# Engineering a nanobody against an ArsR-type helix-turn-helix protein

The target is an HTH ArsR-type domain-containing protein from Lactobacillales, a member of a family of DNA-binding transcriptional regulators. The binding site spans several helices, the adjoining strands and their connecting loops.

Target sequence: MNYDELSDVLKVIADPNRLKILELISCEGLKACEILENFHFSQPTLSYHMKLLYSSGLVHKSRQGRWIFYRLNDQRVDQVKEMFQQVFGADQSRCLCQEIRLQEAER

Starting nanobody (VHH): QVQLQESGGGLVQAGGSLRLSCAASGSIISKNDNGWYRQAPGKEREFVATIRLLNYTEYADSVKGRFTISRDNAKNTVYLQMNSLKPEDTAVYYCAVIRRSDDLSLDDTYYWGQGTQVTVSS

Backbone model:
């Protein structure tokens, strides 16, 4: 588990606008102008949010003609979901204390 | 003027390992995305690996599982650990700093190093 990596991604997600953006593009990608139509803020503000989402790996972007198209990076989303589940250990048969005691011998 | 300096290239037998480094003065590496690209004789420059600002990494299919990109922001240095090298990995390897653009009218800006030769003998 890389706690610094997970923390950085969670800080990016911890924003109502970025959560809504992720949900808007969750089924299929959208052009930047289509995303913007769902908000009352400016294009520079959208660009700020998309830069954070892109930097975290949660979205891919591509140019399609004159448009920027954003879509979820499903592999990264799955990685983040998995890391987050490990933190809580709610349905695990073992806990972090057991892993720490074993790490010096084997891992 | 941006100056990127690669090091760590050389001659290695197939199955061997090399670690490439790319250093810059200032903070240009720590404030941008970074990448490694390569160009074999007679071929176009091709993507090898990138690391985004928040440390998300991507790899070309041909190097997945063998190569690892990493970055040390305090040293303003990006690395490429190359394991299980094959003769097909022979190329000049270039470090890149990539300033990603959110502006529809502007392309991303690439800053390139001079390159370091990697030769993998069979």
């Amino acid at each position: 588990m890389n706690y610094d990596e997970l923390s950085d991604v969670l800080k990016v997600i911890a924003d109502p606008n970025r959560l809504k953006i992720l949900e808007l593009i969750s089924c299929e990608g959208l052009k930047a102008c289509e995303i913007l139509e769902n908000f009352h803020f400016s294009q520079p503000t959208l660009s700020y949010h998309m830069k954070l989402l892109y930097s975290s790996g949660l979205v891919h972007k591509s140019r399609q003609g004159r448009w920027i198209f954003y879509r979820l990076n499903d592999q990264r989303v799955d990685q983040v979901k998995e890391m987050f589940q490990q933190v809580f250990g709610a349905d695990q048969s073992r806990c972090l204390c057991q892993e720490i005691r074993l790490q010096e011998a084997e891992r | 003027q941006v100056q990127l300096q690669e090091s760590g290239g050389g001659l290695v037998q197939a199955g061997g390992s090399l670690r490439l480094s790319c250093a810059a003065s200032g903070s240009i590496i720590s404030k941008n995305d970074n990448g490694w690209y390569r160009q074999a004789p007679g071929k176009e420059r091709e993507f090898v690996a990138t690391i985004r600002l928040l440390n998300y990494t991507e790899y070309a299919d041909s190097v997945k599982g063998r190569f690892t990109i990493s970055r040390d922001n305090a040293k303003n240095t990006v690395y490429l650990q190359m394991n299980s090298l094959k003769p097909e990995d022979t190329a000049v390897y270039y470090c890149a700093v990539i300033r990603r653009s959110d502006d529809l009218s502007l392309d991303d800006t690439y800053y390139w190093g001079q390159g370091t030769q990697v030769t993998v003998s069979s």

Residues are numbered sequentially along each chain, without an antibody numbering scheme. All structures and changes in binding are computed predictions, and none has been checked by experiment.

The starting binder uses two loops. In CDR2, Arg52, Leu54 and Tyr56 meet the target around Tyr54 to His60 and at Asn73 and Arg76. CDR3 reaches across target Ser47, Tyr54, Lys61, Arg63, Trp67 and Ile68. Each mutant is made from, and compared with, the best design so far, called the working design.

## Mutant 1: L54V

The CDR2 replacement L54V is expected to hurt binding. Binder Leu54 rests against target Ser55 and Ser56 and makes a main-chain hydrogen bond with Ser55. Valine preserves these contacts and adds target Asp8 and Val9, while binder Leu104 picks up target Gln43. However, binder Arg52 loses its hydrogen bond to target His60. The shorter, β-branched side chain may shift the loop at its neighbor's expense. Leucine stays.

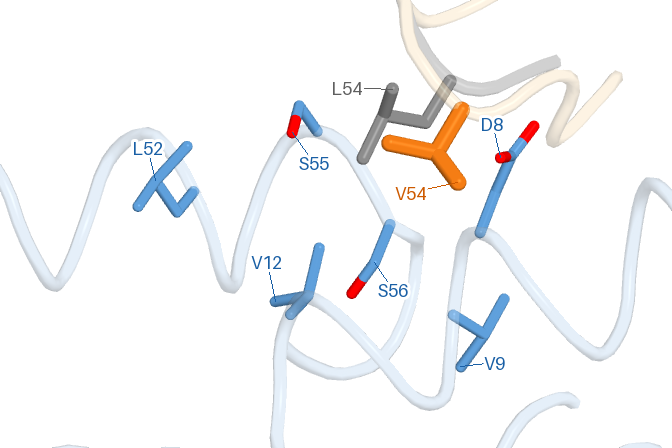
L54V near target Asp8, Val9, Ser55 and Ser56, with the old side chain gray, the new one orange and target residues blue. Dashes in these pictures mark polar contacts in a single prediction; some don't hold up in repeat predictions, and the text doesn't count them.

## Mutant 2: L54Y

L54Y ranks worse than the working design and is set aside. The tyrosine keeps leucine's contacts, reaches target Asp8 and Val12, and gains a backbone hydrogen bond to target Arg76. Binder Leu53, Asn55 and Leu104 also make new contacts. These additions do not explain the result, and they show that a more extensive interface need not be a better one.

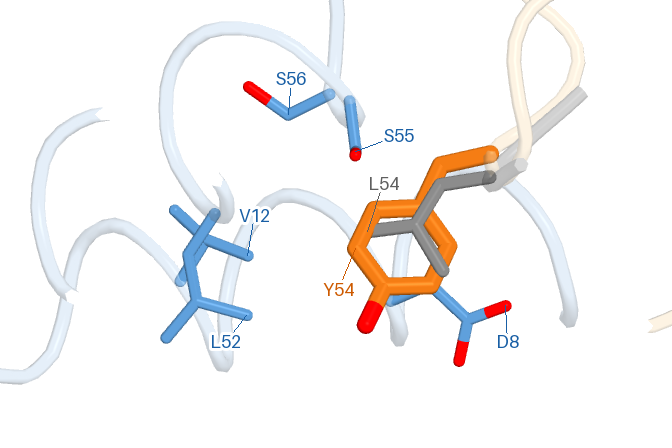
L54Y beside target Asp8, Val12, Ser55 and Ser56.

## Mutant 3: L104V

In CDR3, L104V leaves predicted binding about the same. Binder Leu104 lies against target Trp67 and Ile68 and has a backbone hydrogen bond to Arg63. Valine gives up only the tryptophan contact, which suggests that this contact contributes little here. The working design keeps leucine.

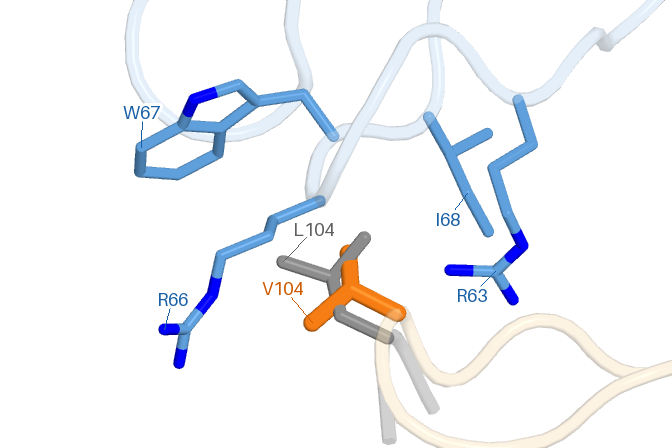
L104V with target Arg63, Arg66, Trp67 and Ile68.

## Mutant 4: L106G

L106G brings a predicted gain. Binder Leu106, in CDR3, engages target Arg63 only through a backbone hydrogen bond, which survives with glycine. Nearby, binder Leu104 gains a main-chain hydrogen bond with target Ile68. Removing a bulky side chain and freeing the backbone may let the loop settle against the target's strand. Gly106 is carried forward.

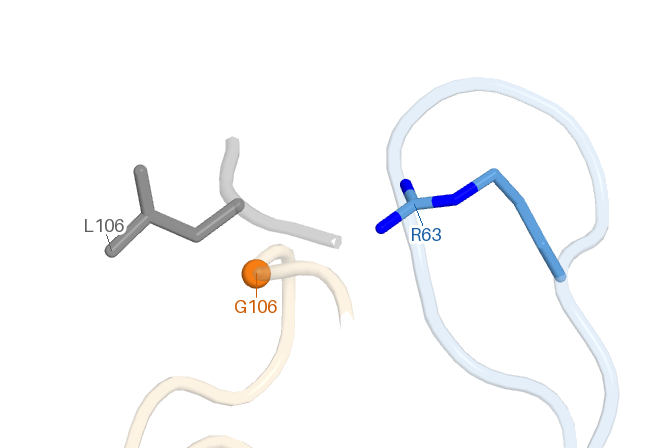
L106G next to target Arg63.

## Mutant 5: L54F

Back in CDR2, L54F gives a predicted loss. In the current working design, Leu54 touches target Asp8, Ser55 and Ser56. Phenylalanine retains the serine contacts, including the main-chain hydrogen bond, but trades Asp8 for Val12. Taken with valine and tyrosine, this suggests that the site suits leucine's shape better than either a shorter branch or a rigid ring. The replacement is dropped.

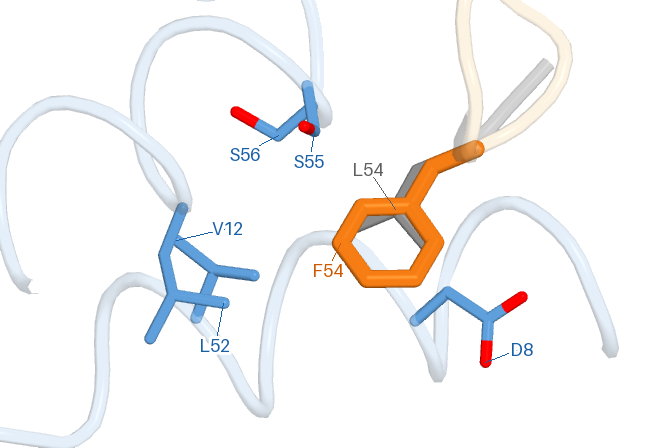
L54F among target Asp8, Val12, Ser55 and Ser56.

## Mutant 6: L104V

Tried again with Gly106 in place, L104V ranks about level with the working design. Binder Leu104 now sits among target Ala32, Gln43, Leu46, Ser47 and Trp67. Valine loses Trp67 and the main-chain bond with Ile68, but meets target Met50 and Tyr70 and forms backbone hydrogen bonds to Ser47 and Tyr70. Binder Gly106 also loses its bond to target Arg63. The gains and losses plausibly cancel, and leucine is retained.

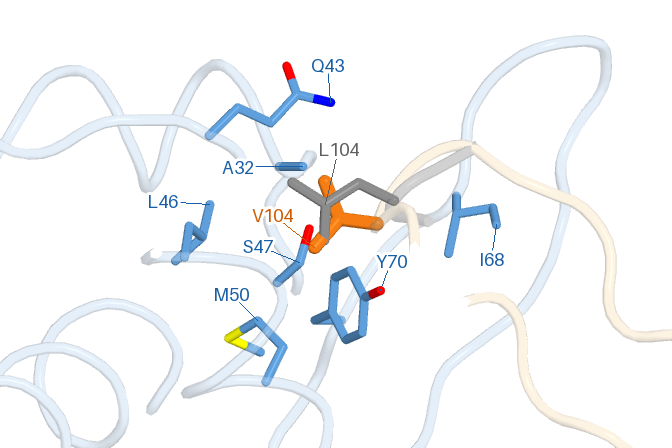
L104V with target Ala32, Gln43, Leu46, Ser47, Met50, Ile68 and Tyr70.

## Mutant 7: L54K

L54K is expected to hurt greatly and is rejected. Leucine contacts target Asp8, Ser55 and Ser56, but the lysine mutant cannot be placed reliably on the target, so its contacts are unknown. Although Asp8 might seem to offer a salt bridge, the cost of partly burying a charge where leucine fits may outweigh that attraction.

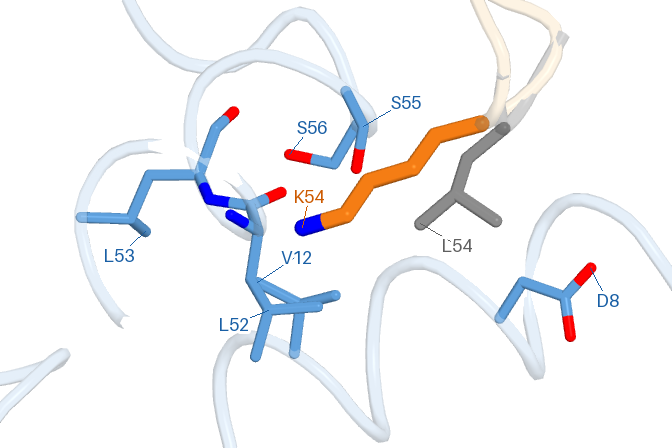
L54K laid onto the earlier design's pose, near target Asp8, Val12, Ser55 and Ser56.

## Mutant 8: L53F

The neighboring CDR2 replacement, L53F, ranks far worse. Binder Leu53 leans on target Ser55, whereas the mutant yields no dependable model of the complex. A larger, rigid ring might disturb the loop, but there are no contacts with which to test that idea. Leu53 remains.

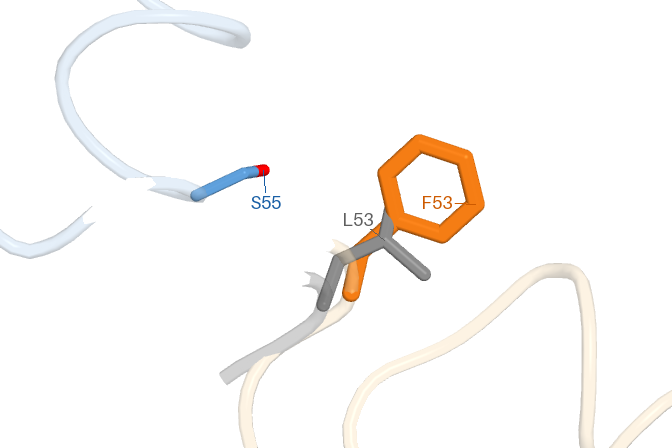
L53F beside target Ser55.

## Mutant 9: D107Y

D107Y is predicted to be roughly neutral. In CDR3, binder Asp107 forms a salt bridge with target Arg63, and tyrosine instead lies against the same arginine. Aromatic rings can interact favorably with arginine, so one kind of contact may compensate for the other. The working design keeps aspartate.

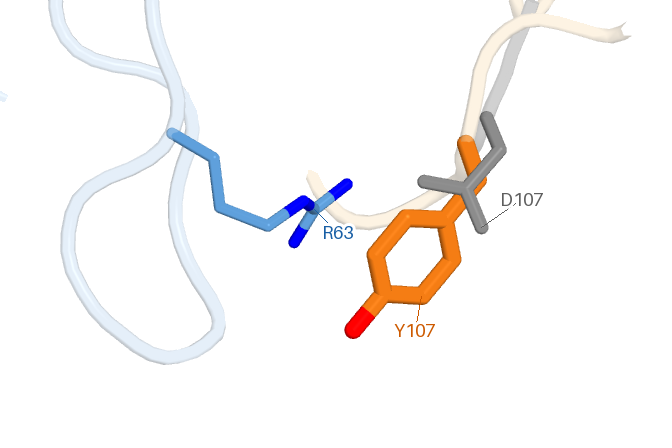
D107Y alongside target Arg63.

## Mutant 10: R100V

R100V is expected to help. Binder Arg100, in CDR3, both touches and hydrogen-bonds to target Tyr54. Valine keeps the packing without the hydrogen bond, so no new interaction accounts for the result. One possibility is that a compact, neutral side chain avoids repulsion from this basic region of the target, which includes Lys51 and Lys61. Val100 joins Gly106 in the working design.

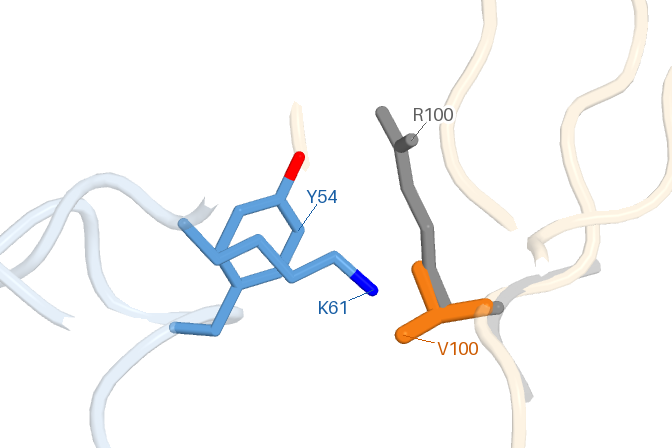
R100V with target Tyr54 and Lys61.

## Mutant 11: G106P

A predicted loss follows from G106P. Proline maintains the backbone hydrogen bond to target Arg63, but contacts change along CDR3. Binder Asp102 loses its backbone hydrogen bond to target Ser47 and its salt bridge with Lys51, and binder Leu104 leaves target Ala32. New contacts from binder Arg52 to target Ser55 and binder Ser101 to target Lys61 apparently fail to compensate. Proline's constrained backbone may force a less suitable loop shape, and glycine is kept.

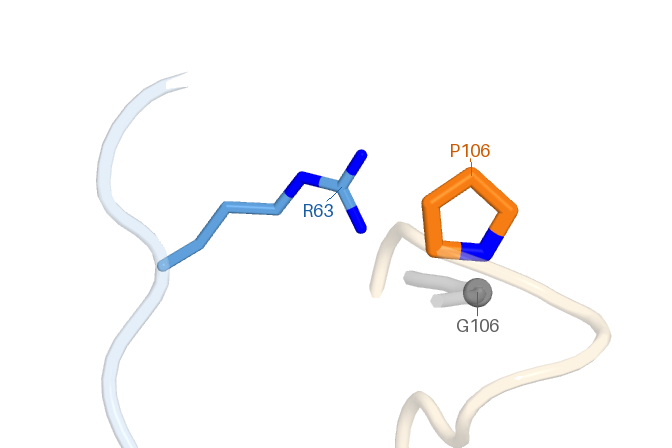
G106P near target Arg63.

## Mutant 12: Y56H

With Y56H, the design ranks worse. Binder Tyr56, in CDR2, rests on target Gly57 and Arg76 and hydrogen-bonds to Asn73. Histidine does the same, and binder Arg52 adds a contact with target Ser55, so the contacts leave the outcome unexplained. The smaller, more polar ring may cover this patch less well. Tyr56 stays.

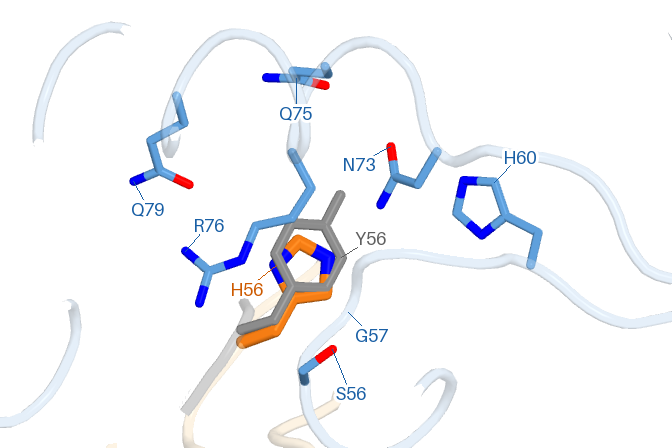
Y56H among target Gly57, Asn73, Gln75, Arg76 and Gln79.

## Mutant 13: R52K

R52K produces a large predicted loss and is discarded. Binder Arg52, in CDR2, hydrogen-bonds to target His60 and to the backbone of Tyr54 and Val59, while lying against Tyr54 and Gly57. Lysine touches target Tyr54 and Ser55 but makes none of those bonds, and a new contact between binder Leu104 and target Tyr70 does not rescue it. Since the charge is unchanged, the likely requirement is arginine's flat guanidinium group, which donates hydrogen bonds in several directions.

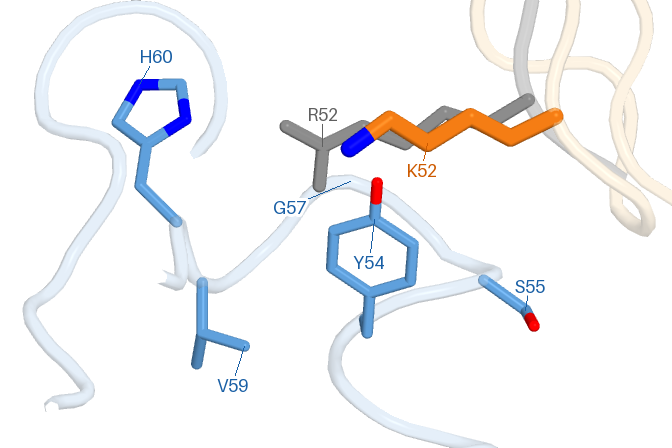
R52K with target Tyr54, Ser55, Gly57, Val59 and His60.

## Mutant 14: G106S

G106S makes little difference to the ranking. Serine only grazes target Arg63 and Ile68 and lacks glycine's backbone hydrogen bond to Arg63. Leucine and proline both have that bond yet rank below glycine, so small size and backbone freedom appear to matter more than the bond itself. Gly106 remains in the working design.

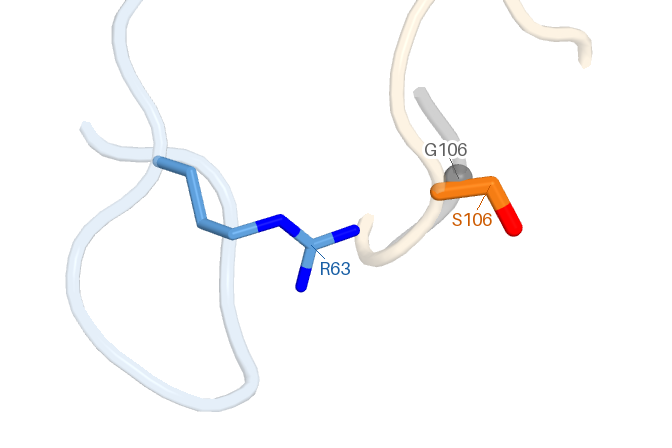
G106S beside target Arg63.

## Mutant 15: R52I

R52I is expected to hurt severely. Isoleucine contacts only target Ser55, giving up arginine's hydrogen bonds to Tyr54, Val59 and His60 along with its packing. Binder Glu58 now bonds to target His60, but this seems a poor substitute. Neither a hydrophobic side chain nor lysine's charge reproduces what Arg52 does, and it is retained.

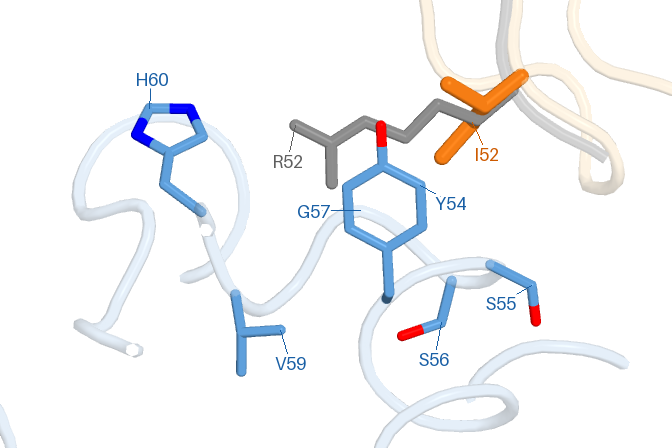
R52I near target Tyr54, Ser55, Gly57, Val59 and His60.

## Mutant 16: L53F

Repeated with Val100 present, L53F again ranks far worse and is not adopted. Here binder Leu53 only brushes target Ser55, and phenylalanine presses against it more fully. Binder Arg52 and Tyr56 gain contacts with target Ser55 and Ser56, respectively, but Arg52 loses its contact with target Gly57 and its hydrogen bond to His60. The ring may therefore do its harm indirectly, by displacing the adjacent arginine.

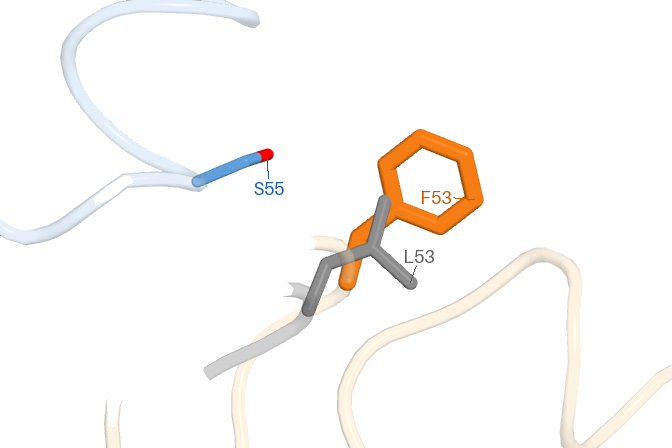
L53F next to target Ser55.

## Mutant 17: N55G

N55G yields a predicted gain. Binder Asn55, in CDR2, makes only glancing contact with target Glu5, and glycine similarly skims Glu5 and Arg76. The larger changes involve its neighbors: binder Leu54 gains a backbone hydrogen bond to target Arg76, and binder Tyr56 now lies against target Asn73 and hydrogen-bonds to Gln75. Glycine probably permits a turn that seats both residues better. Gly55 is carried forward.

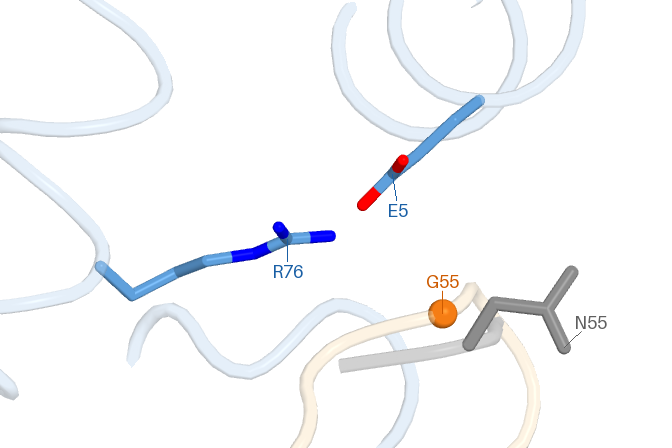
N55G with target Glu5 and Arg76.

## The resulting design

The best design overall is N55G+R100V+L106G. It ranks far better than the starting nanobody, and its interface is predicted with confidence.

Final sequence: QVQLQESGGGLVQAGGSLRLSCAASGSIISKNDNGWYRQAPGKEREFVATIRLLGYTEYADSVKGRFTISRDNAKNTVYLQMNSLKPEDTAVYYCAVIRVSDDLSGDDTYYWGQGTQVTVSS

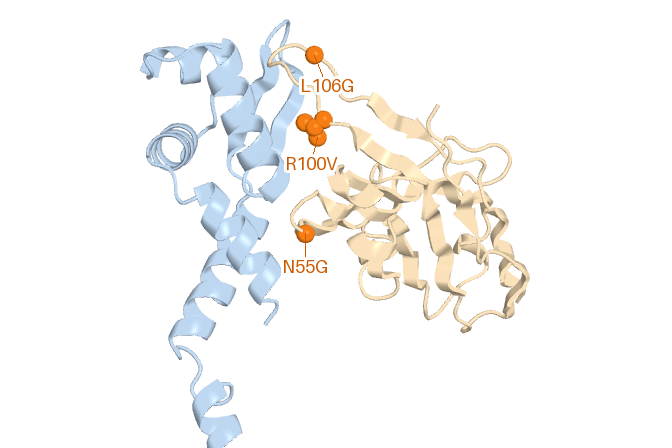
The whole final complex, with the target pale blue, the binder pale orange and the replacements N55G+R100V+L106G as orange spheres.

## What this target wants from a binder

In CDR2, the predictions favor arginine at binder position 52, where it hydrogen-bonds to target His60 and the backbone of Tyr54 and Val59. They favor leucines at binder positions 53 and 54, beside target Ser55, and tyrosine at position 56, which covers target Gly57, Arg76 and Gln79 while bonding to Asn73 and Gln75.

In CDR3, they favor a compact nonpolar residue at position 100, against target Lys51 and Tyr54. Either leucine or valine serves at position 104, in the patch around target Ala32, Leu46 and Met50. Binder Asp102, Asp107 and Asp108 form modelled salt bridges with target Lys51, Arg63 and Lys61, respectively, although tyrosine does about as well at 107 and the other two aspartates are untested.

At binder positions 55 and 106, the predictions favor glycine, apparently because it lets neighboring residues fit, and serine is tolerated at 106. The replacements expected to hurt most are lysine or isoleucine at 52, phenylalanine at 53 and lysine at 54. The predictions also argue against valine or an aromatic ring at 54, histidine at 56 and proline at 106.